# An antibody against a YcgL domain, change by change

Consider an arginine on a helix of our target, the YcgL domain-containing protein CODIS_04590. Its side chain offers both a greasy stem and a charged tip, and our starting antibody Fv brings a heavy-chain loop right up to it.

The target: MTESGLPCWIYRSPRKDEMYLYITREDDFSCVPEALLQRFGNPVRVMEITLTEQRTLAREDIRLVMANLISQGFHLQMPPKMDVDLYLGD

The starting Fv: VH: QVQLVQSGAEVKKPGASVKVSCKVSGYTSAAEKIHWVRQAPGKGLEWMGGFILELDLPIYAQKFQGRVTMTEDTSTDTAYMELSSLRSEDTAVYYCATQIPVRGRYRIVYPWGRGTLVTVSS VL: QSALTQPPSASGSPGQSVTISCTGTSSDVVGLDFVSWYQQHPGKAPKLMIYEVSKRPSGVPDRFSGSKSGNTASLTVSGLQAEDEADYYCSSEGPNLGSWVFGTGTKVTVL

Predicted structure:
């Protein structure tokens, strides 16, 4: 049974600080939209990891990352933003 | 807090174009994407597309590709949605909304603008 | 295609509960782990009631609750009040850089 882990390669953007692109095959960006790659720049490899639902990522929800990788072959991690307290009282 | 102020209602003839503005004020650095959603009278919400602010990148719903242009002017923090070749079926309230991170991991679409009524009539 | 399916209407008497379903397909949504629910009164913009399946923003009464089982998310409005009469939409993020997906909408009537 091999579904317990999803191999993943993570690349950083040379143009946008703290922006990362996750793919499931090393150096294979064929699933990534061309317009995204043009803005992302030439990806710079950062690491290889195997994702599982038990793994904790610093800024991303692991289940969302795995769902994106499975459904479209890539995941884009945006740079951190200031968290907004969510209050909708009237 | 982030607030969205949209341009006023418009009346257009078939075949014309409309450009709706959405000024983002407050903590605009919190937003990751601006969404455009429309709602025809008596109908549900329909996503038209979004604009990824950090990448200056529009993403369009397939139904609207070729007719819609989404842009943003960073000097004024104003997003724009332009819809061309208008038909009577394009009569709707057009909303902008921001996508923000919650606790750094999950995204929600909040807040919304109050909407811009566009009426297309002969 | 791409829409999350909701019943077109639901109703209840004051004080009762109504539950609204939101059913997706695996091809059109990232997963219902990220579903949000919006309430919309006539002439108003949608208001966020529930995010991430079951979380309430501050200021939303705890009589609004959300849950998920399989490919179906649910919104339950307990202690139904007249002001709860509105349209309700589920939504879910599509694939990264993909569409934002809305449900077909449910009109809740308070009898």
């Amino acid at each position: 049974m091999t579904e317990s882990g999803l191999p993943c390669w993570i690349y950083r953007s040379p143009r946008k600080d703290e922006m990362y692109l996750y793919i499931t095959r090393e150096d294979d960006f064929s699933c990534v939209p061309e317009a995204l790659l043009q803005r992302f720049g030439n990806p710079v490899r950062v690491m290889e990891i195997t994702l599982t639902e038990q793994r904790t990522l610093a800024r991303e929800d692991i289940r969302l990352v795995m769902a994106n990788l499975i459904s479209q072959g890539f995941h884009l991690q945006m740079p951190p933003k200031m968290d907004v307290d969510l209050y909708l009282g009237d | 807090q982030v607030q969205l102020v949209q341009s006023g209602a418009e009346v257009k003839k078939p075949g014309a174009s409309v450009k709706v503005s959405c000024k983002v004020s407050g903590y605009t650095s919190a937003a990751e994407k601006i969404h455009w959603v429309r709602q025809a009278p008596g109908k549900g919400l329909e996503w038209m597309g979004g604009f990824i602010l950090e990448l200056d990148l529009p993403i369009y719903a397939q139904k609207f590709q070729g007719r819609v242009t989404m842009t943003e002017d960073t000097s004024t923090d104003t997003a724009y949605m332009e819809l061309s070749s208008l038909r009577s079926e394009d009569t709707a309230v057009y909303y902008c909304a921001t996508q923000i991170p919650v606790r750094g991991r999950y995204r929600i679409v909040y807040p919304w603008g109050r909407g811009t009524l566009v009426t297309v009539s002969s | 295609q791409s829409a999350l399916t909701q019943p077109p209407s639901a109703s209840g008497s004051p004080g009762q509960s109504v539950t609204i379903s939101c059913t997706g397909t695996s091809s059109d949504v990232v997963g219902l782990d990220f579903v949000s629910w919006y309430q919309q009164h006539p002439g108003k913009a949608p208001k966020l009631m529930i995010y991430e399946v079951s979380k309430r923003p501050s200021g939303v009464p705890d009589r609004f609750s959300g849950s998920k089982s399989g490919n179906t998310a649910s919104l339950t409005v307990s202690g139904l009040q007249a002001e709860d009469e509105a349209d309700y939409y589920c939504s879910s993020e599509g694939p990264n850089l993909g569409s934002w997906v809305f449900g077909t909408g449910t009109k809740v009537t308070v009898l």

That arginine is R39; numbering runs sequentially along each chain, without an antibody scheme. Every structure here is computed, and the effect of each change is inferred from the modelled interface rather than measured.

## Heavy-chain L57→D and Y110→F

This design comes out far behind the start in the prediction. Heavy-chain L57 ordinarily rests against target A35, L36 and R39, while Y110 meets L86 and L88 and hydrogen-bonds to the Y87 backbone. The variant has no reliable placement. A charge on that greasy helix surface may be costly, but Y110 also loses its hydroxyl.

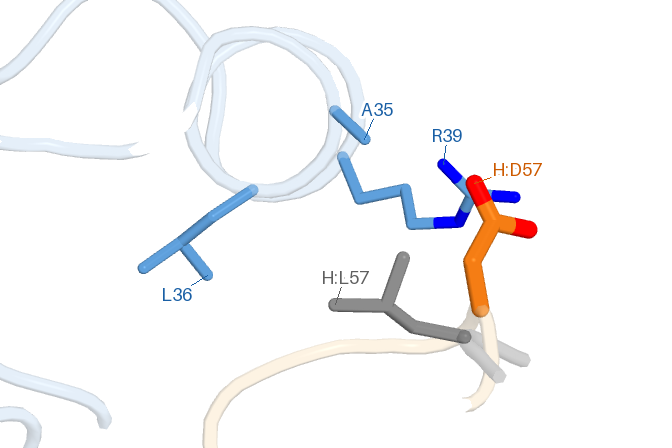
Heavy-chain L57→D overlaid on the earlier pose, with the old side chain gray, the new one orange, and target A35, L36 and R39 blue. Throughout, dashed lines are the polar contacts of just the one model drawn; some don't hold up in repeat predictions, and the text doesn't count them.

## Heavy-chain E32→I and P58→W

Predicted affinity falls sharply. Heavy-chain E32 lies against target M78 and K81, and P58 grazes R39. The new complex is too uncertain to read; removing an acid near a lysine, or replacing a rigid proline with a bulky ring, could be responsible.

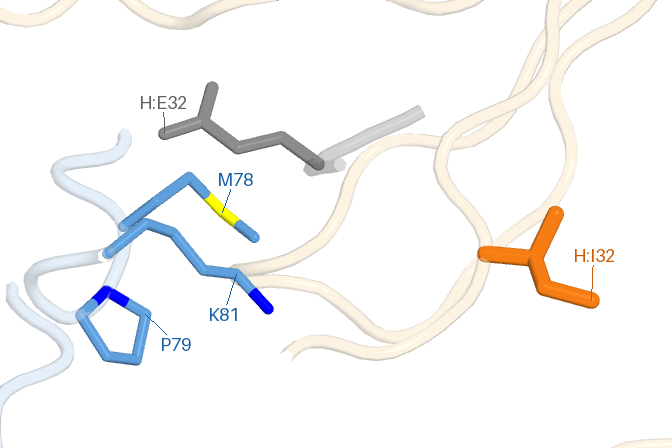
Heavy-chain E32→I overlaid on the earlier pose, near target M78, P79 and K81.

## Heavy-chain L57→V and light-chain P57→T

The calculation strongly disfavors this pair and settles on no clear arrangement. Valine is hydrophobic but may be too short for the target helix. Meanwhile, the light chain gives up a proline that leans on target L88.

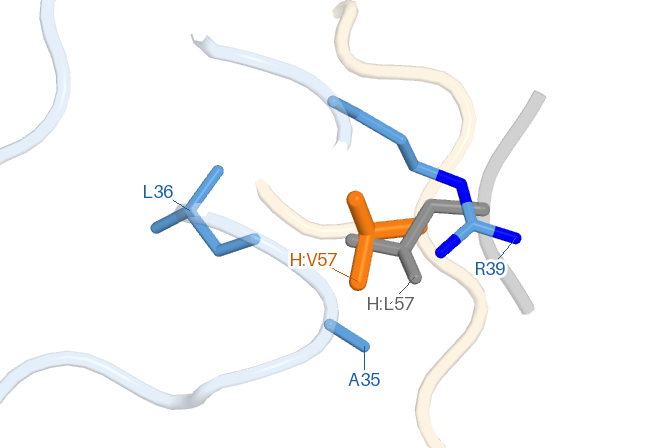
Heavy-chain L57→V overlaid on the earlier pose, beside target A35, L36 and R39.

## Heavy-chain Y27→R and L57→V

Binding is predicted to weaken greatly, again without a dependable pose. Heavy-chain Y27 has no consistent target contact to lose. Suspicion therefore falls on the recurring valine, though we never see it alone.

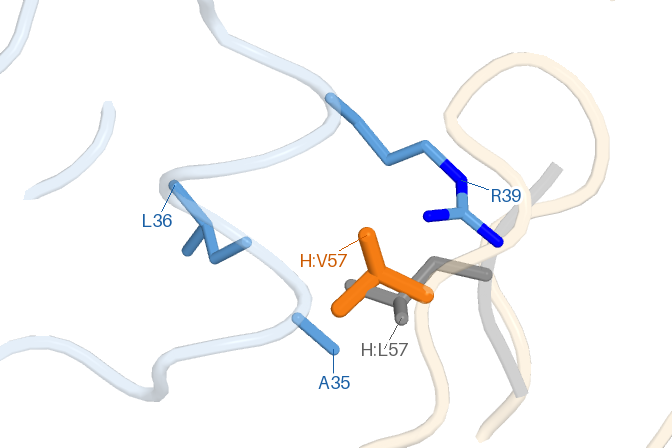
Heavy-chain L57→V with target A35, L36 and R39.

## Heavy-chain L55→Q and light-chain S58→T

These changes are computed to be highly unfavorable. Heavy-chain L55 nestles against target M19 and R39, its backbone hydrogen-bonding to R39, while light-chain S58 pairs backbones with target G89. The variant's contacts are unresolved, but polar glutamine plausibly makes a poor neighbor for methionine.

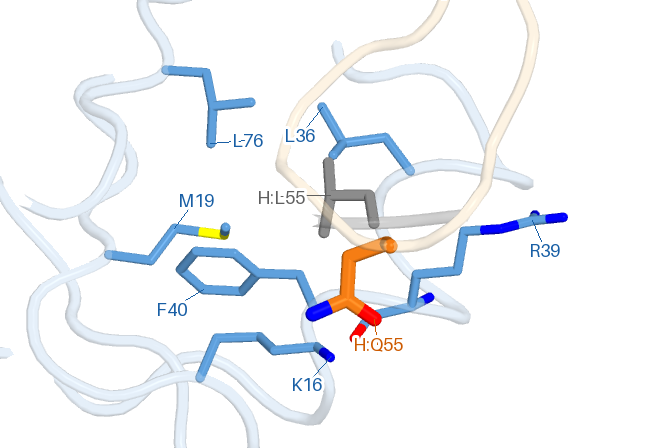
Heavy-chain L55→Q overlaid on the earlier pose, among target K16, M19, L36, R39, F40 and L76.

## Heavy-chain L55→P and light-chain S58→W

Here the prediction puts the design far behind. Neither residue can be placed with confidence. Proline could distort the loop at target R39, and tryptophan could crowd the target's tail.

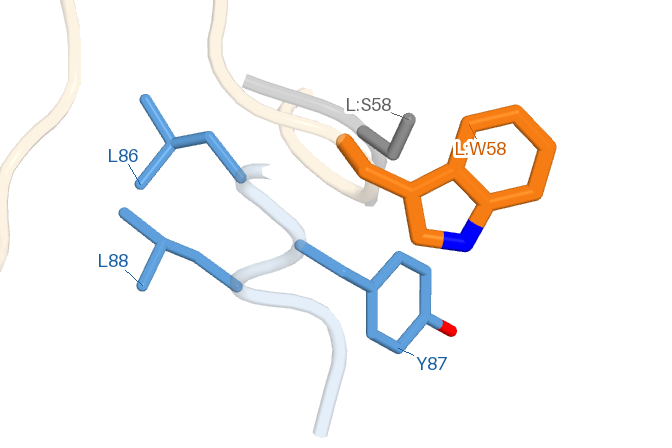
Light-chain S58→W overlaid on the earlier pose, beside target L86, Y87 and L88.

## Heavy-chain L55→E and light-chain P57→V

We see a steep drop in predicted affinity, with no trustworthy pose. Glutamate might seem suited to target R39, but the leucine it replaces also covers M19. Losing that cover may matter, as may losing the light-chain proline against L88.

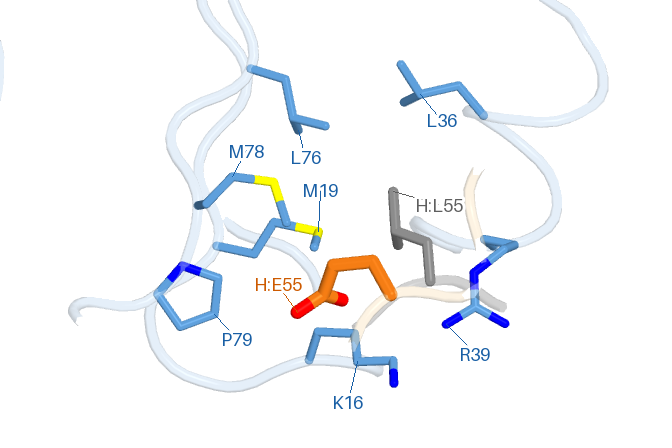
Heavy-chain L55→E among target K16, M19, L36, R39, L76, M78 and P79.

## Heavy-chain S29→E and light-chain Y51→M

Predicted binding stays about level. Heavy-chain position 29 trades a backbone hydrogen bond to target K81 for one to M82. In the light-chain framework, methionine reaches target L88, where tyrosine had no steady contact. With no net gain, the start remains our working design.

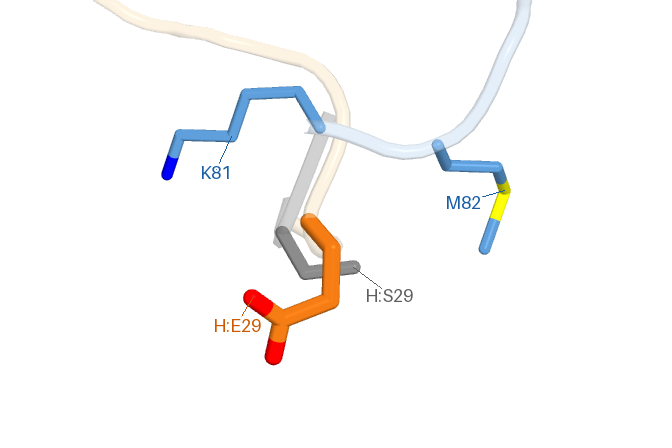
Heavy-chain S29→E beside target K81 and M82.

## Heavy-chain R105→K and Y110→F

This pair comes out ahead in the prediction and becomes the working design. In CDR-H3, lysine keeps arginine's hydrogen bond to the target L57 backbone and shifts from E60 and D61 toward R59 and E60, staying positive beside an acidic loop. Phenylalanine loses tyrosine's hold on L86, Y87 and L88, so the contacts don't readily explain the gain.

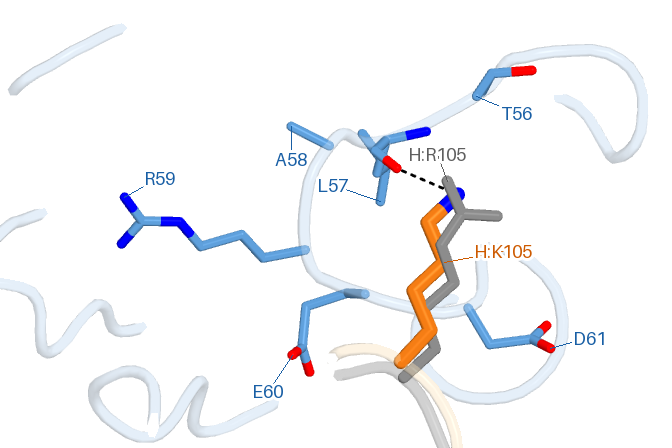
Heavy-chain R105→K along target T56, L57, A58, R59, E60 and D61.

## Heavy-chain K105→R and light-chain F34→W

The calculation sees little difference, and we keep neither change. The restored arginine only brushes target E60 and D61. Tryptophan retains phenylalanine's contacts with target R63 and L64, exchanging D61 for A67. Both changes could be neutral, or they could cancel.

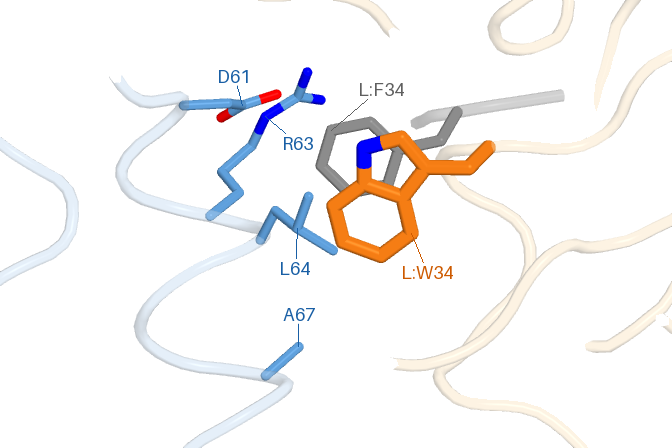
Light-chain F34→W with target D61, R63, L64 and A67.

## Heavy-chain D56→E, light-chain G31→R and L97→F

Together these are predicted to strengthen binding, and all three enter the working design. Heavy-chain E56 preserves the backbone hydrogen bond to target R39. Light-chain R31 hydrogen-bonds to target N68 and S71, which glycine did not reach. F97 spreads across target L36, F74 and L76, where the working design's leucine covered L36 and F74.

Elsewhere in the light chain, a backbone bond to target Q72 passes from position 97 to P95, and E52 loses both a salt bridge to R63 and an awkward approach to D61. The new polar bonds and broader hydrophobic cover may both help, but we can't apportion credit.

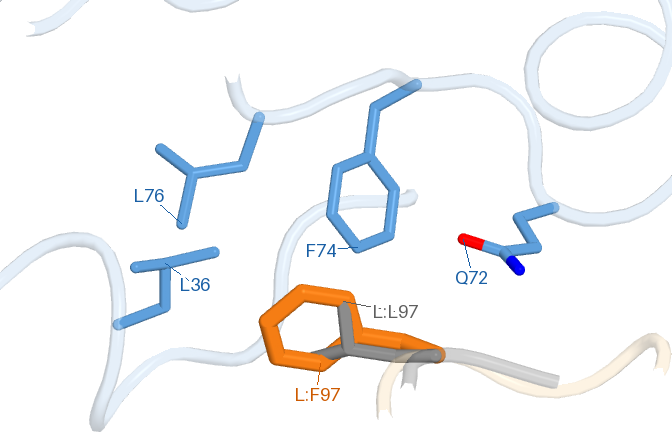
Light-chain L97→F against target L36, Q72, F74 and L76.

## Heavy-chain L55→I and I100→V

Predicted affinity hardly moves, so the working design stands. Isoleucine at 55 keeps leucine's contacts with target M19 and R39 and adds K16. The shorter valine at 100 lets go of target V84, possibly offsetting a gain.

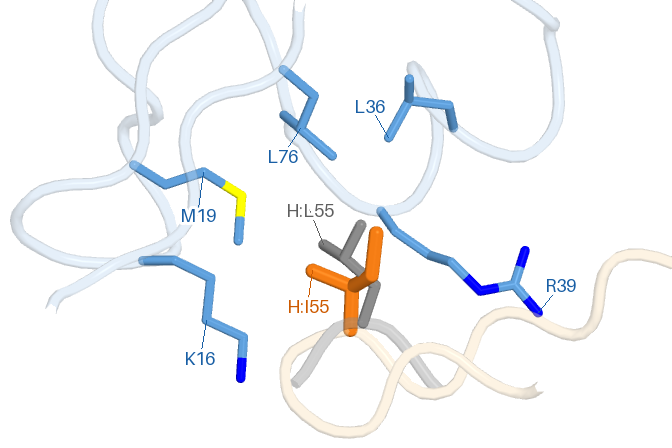
Heavy-chain L55→I among target K16, M19, L36, R39 and L76.

## Heavy-chain G104→A and F110→H

The computed result is essentially a tie, and neither change carries forward. Alanine loses glycine's backbone bond to target D83, merely skimming D83 and R59. Histidine, like phenylalanine, just grazes target Y87. These contacts appear to have some slack.

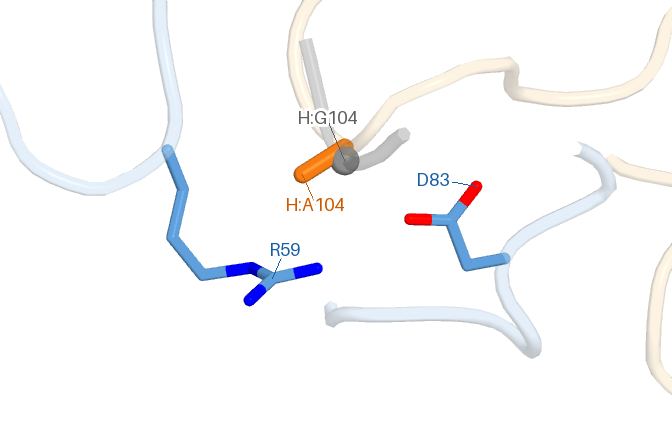
Heavy-chain G104→A near target R59 and D83.

## Heavy-chain L55→A and light-chain R56→N

The calculation disfavors this design, and we set it aside. Alanine makes only glancing contact with target M19 and R39, and the backbone bond to R39 goes. Asparagine loses the light chain's backbone pairing with target G89. Salt bridges appear from heavy-chain E56 to target K16 and light-chain E52 to R63, but seemingly cannot compensate, and E52 again sits close to acidic D61.

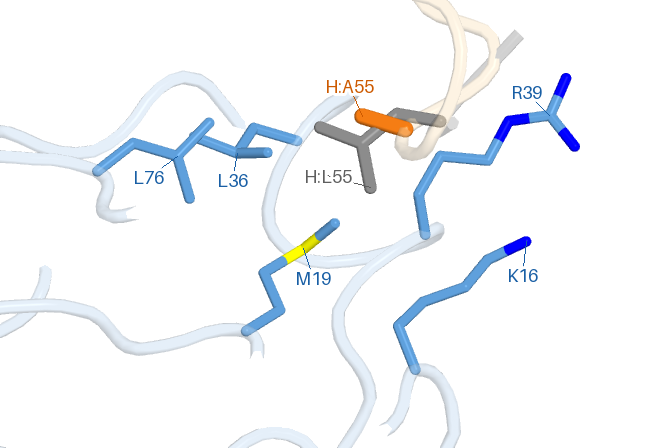
Heavy-chain L55→A among target K16, M19, L36, R39 and L76.

## Heavy-chain L55→I and V109→L

Predicted affinity rises, giving us a new working design. Isoleucine again adds target K16 to M19 and R39, and this time I100 is retained. Position 109 has no steady target contact with either side chain, so any contribution is probably indirect. Heavy-chain F110 now meets target L86 and E32 meets M78, although E54 loses M78 and K105 loses R59.

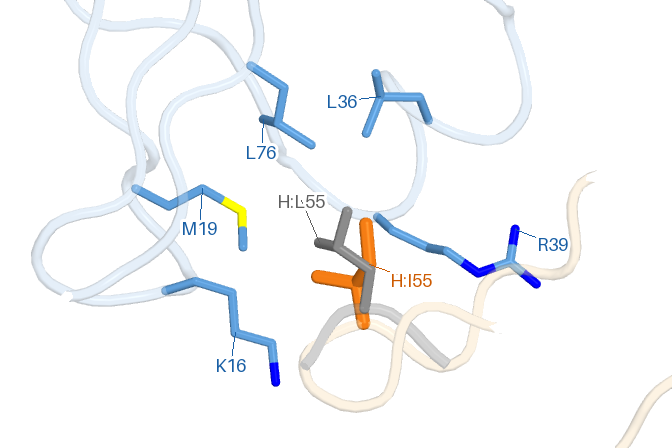
Heavy-chain L55→I with target K16, M19, L36, R39 and L76.

## What this target wants

That last design is the best overall, far ahead of the start in the prediction and with a confidently modelled interface. It carries heavy-chain L55→I, D56→E, R105→K, V109→L and Y110→F, plus light-chain G31→R and L97→F.

Its sequence: VH: QVQLVQSGAEVKKPGASVKVSCKVSGYTSAAEKIHWVRQAPGKGLEWMGGFILEIELPIYAQKFQGRVTMTEDTSTDTAYMELSSLRSEDTAVYYCATQIPVRGKYRILFPWGRGTLVTVSS VL: QSALTQPPSASGSPGQSVTISCTGTSSDVVRLDFVSWYQQHPGKAPKLMIYEVSKRPSGVPDRFSGSKSGNTASLTVSGLQAEDEADYYCSSEGPNFGSWVFGTGTKVTVL

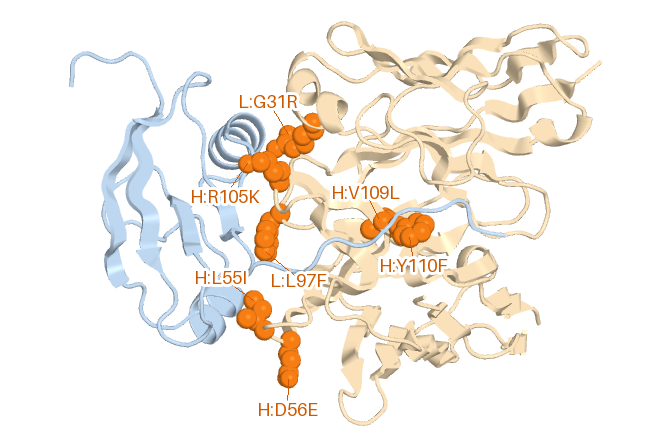
The final complex, with the target pale blue, the binder pale orange and the changed side chains as orange spheres.

Around target R39, the predictions favor substantial aliphatic side chains: isoleucine or leucine at heavy-chain 55 against M19, and leucine at 57 against A35 and L36. The loop's backbone supplies the hydrogen bonds.

Elsewhere, the favored design sets light-chain F97 on target L36, F74 and L76, and light-chain R31 within bonding reach of N68 and S71. It matches charges too, with heavy-chain K105 by target E60 and D61 and light-chain D33 at R63. Heavy-chain F110 and light-chain P57 line the target's tail at L86 and Y87.

The predictions argue against small, polar or proline residues at heavy-chain 55, and against shortening or charging heavy-chain 57. They also counsel caution at heavy-chain 32 and 58 and light-chain 56 to 58. Because every design combines changes, these preferences remain inferences.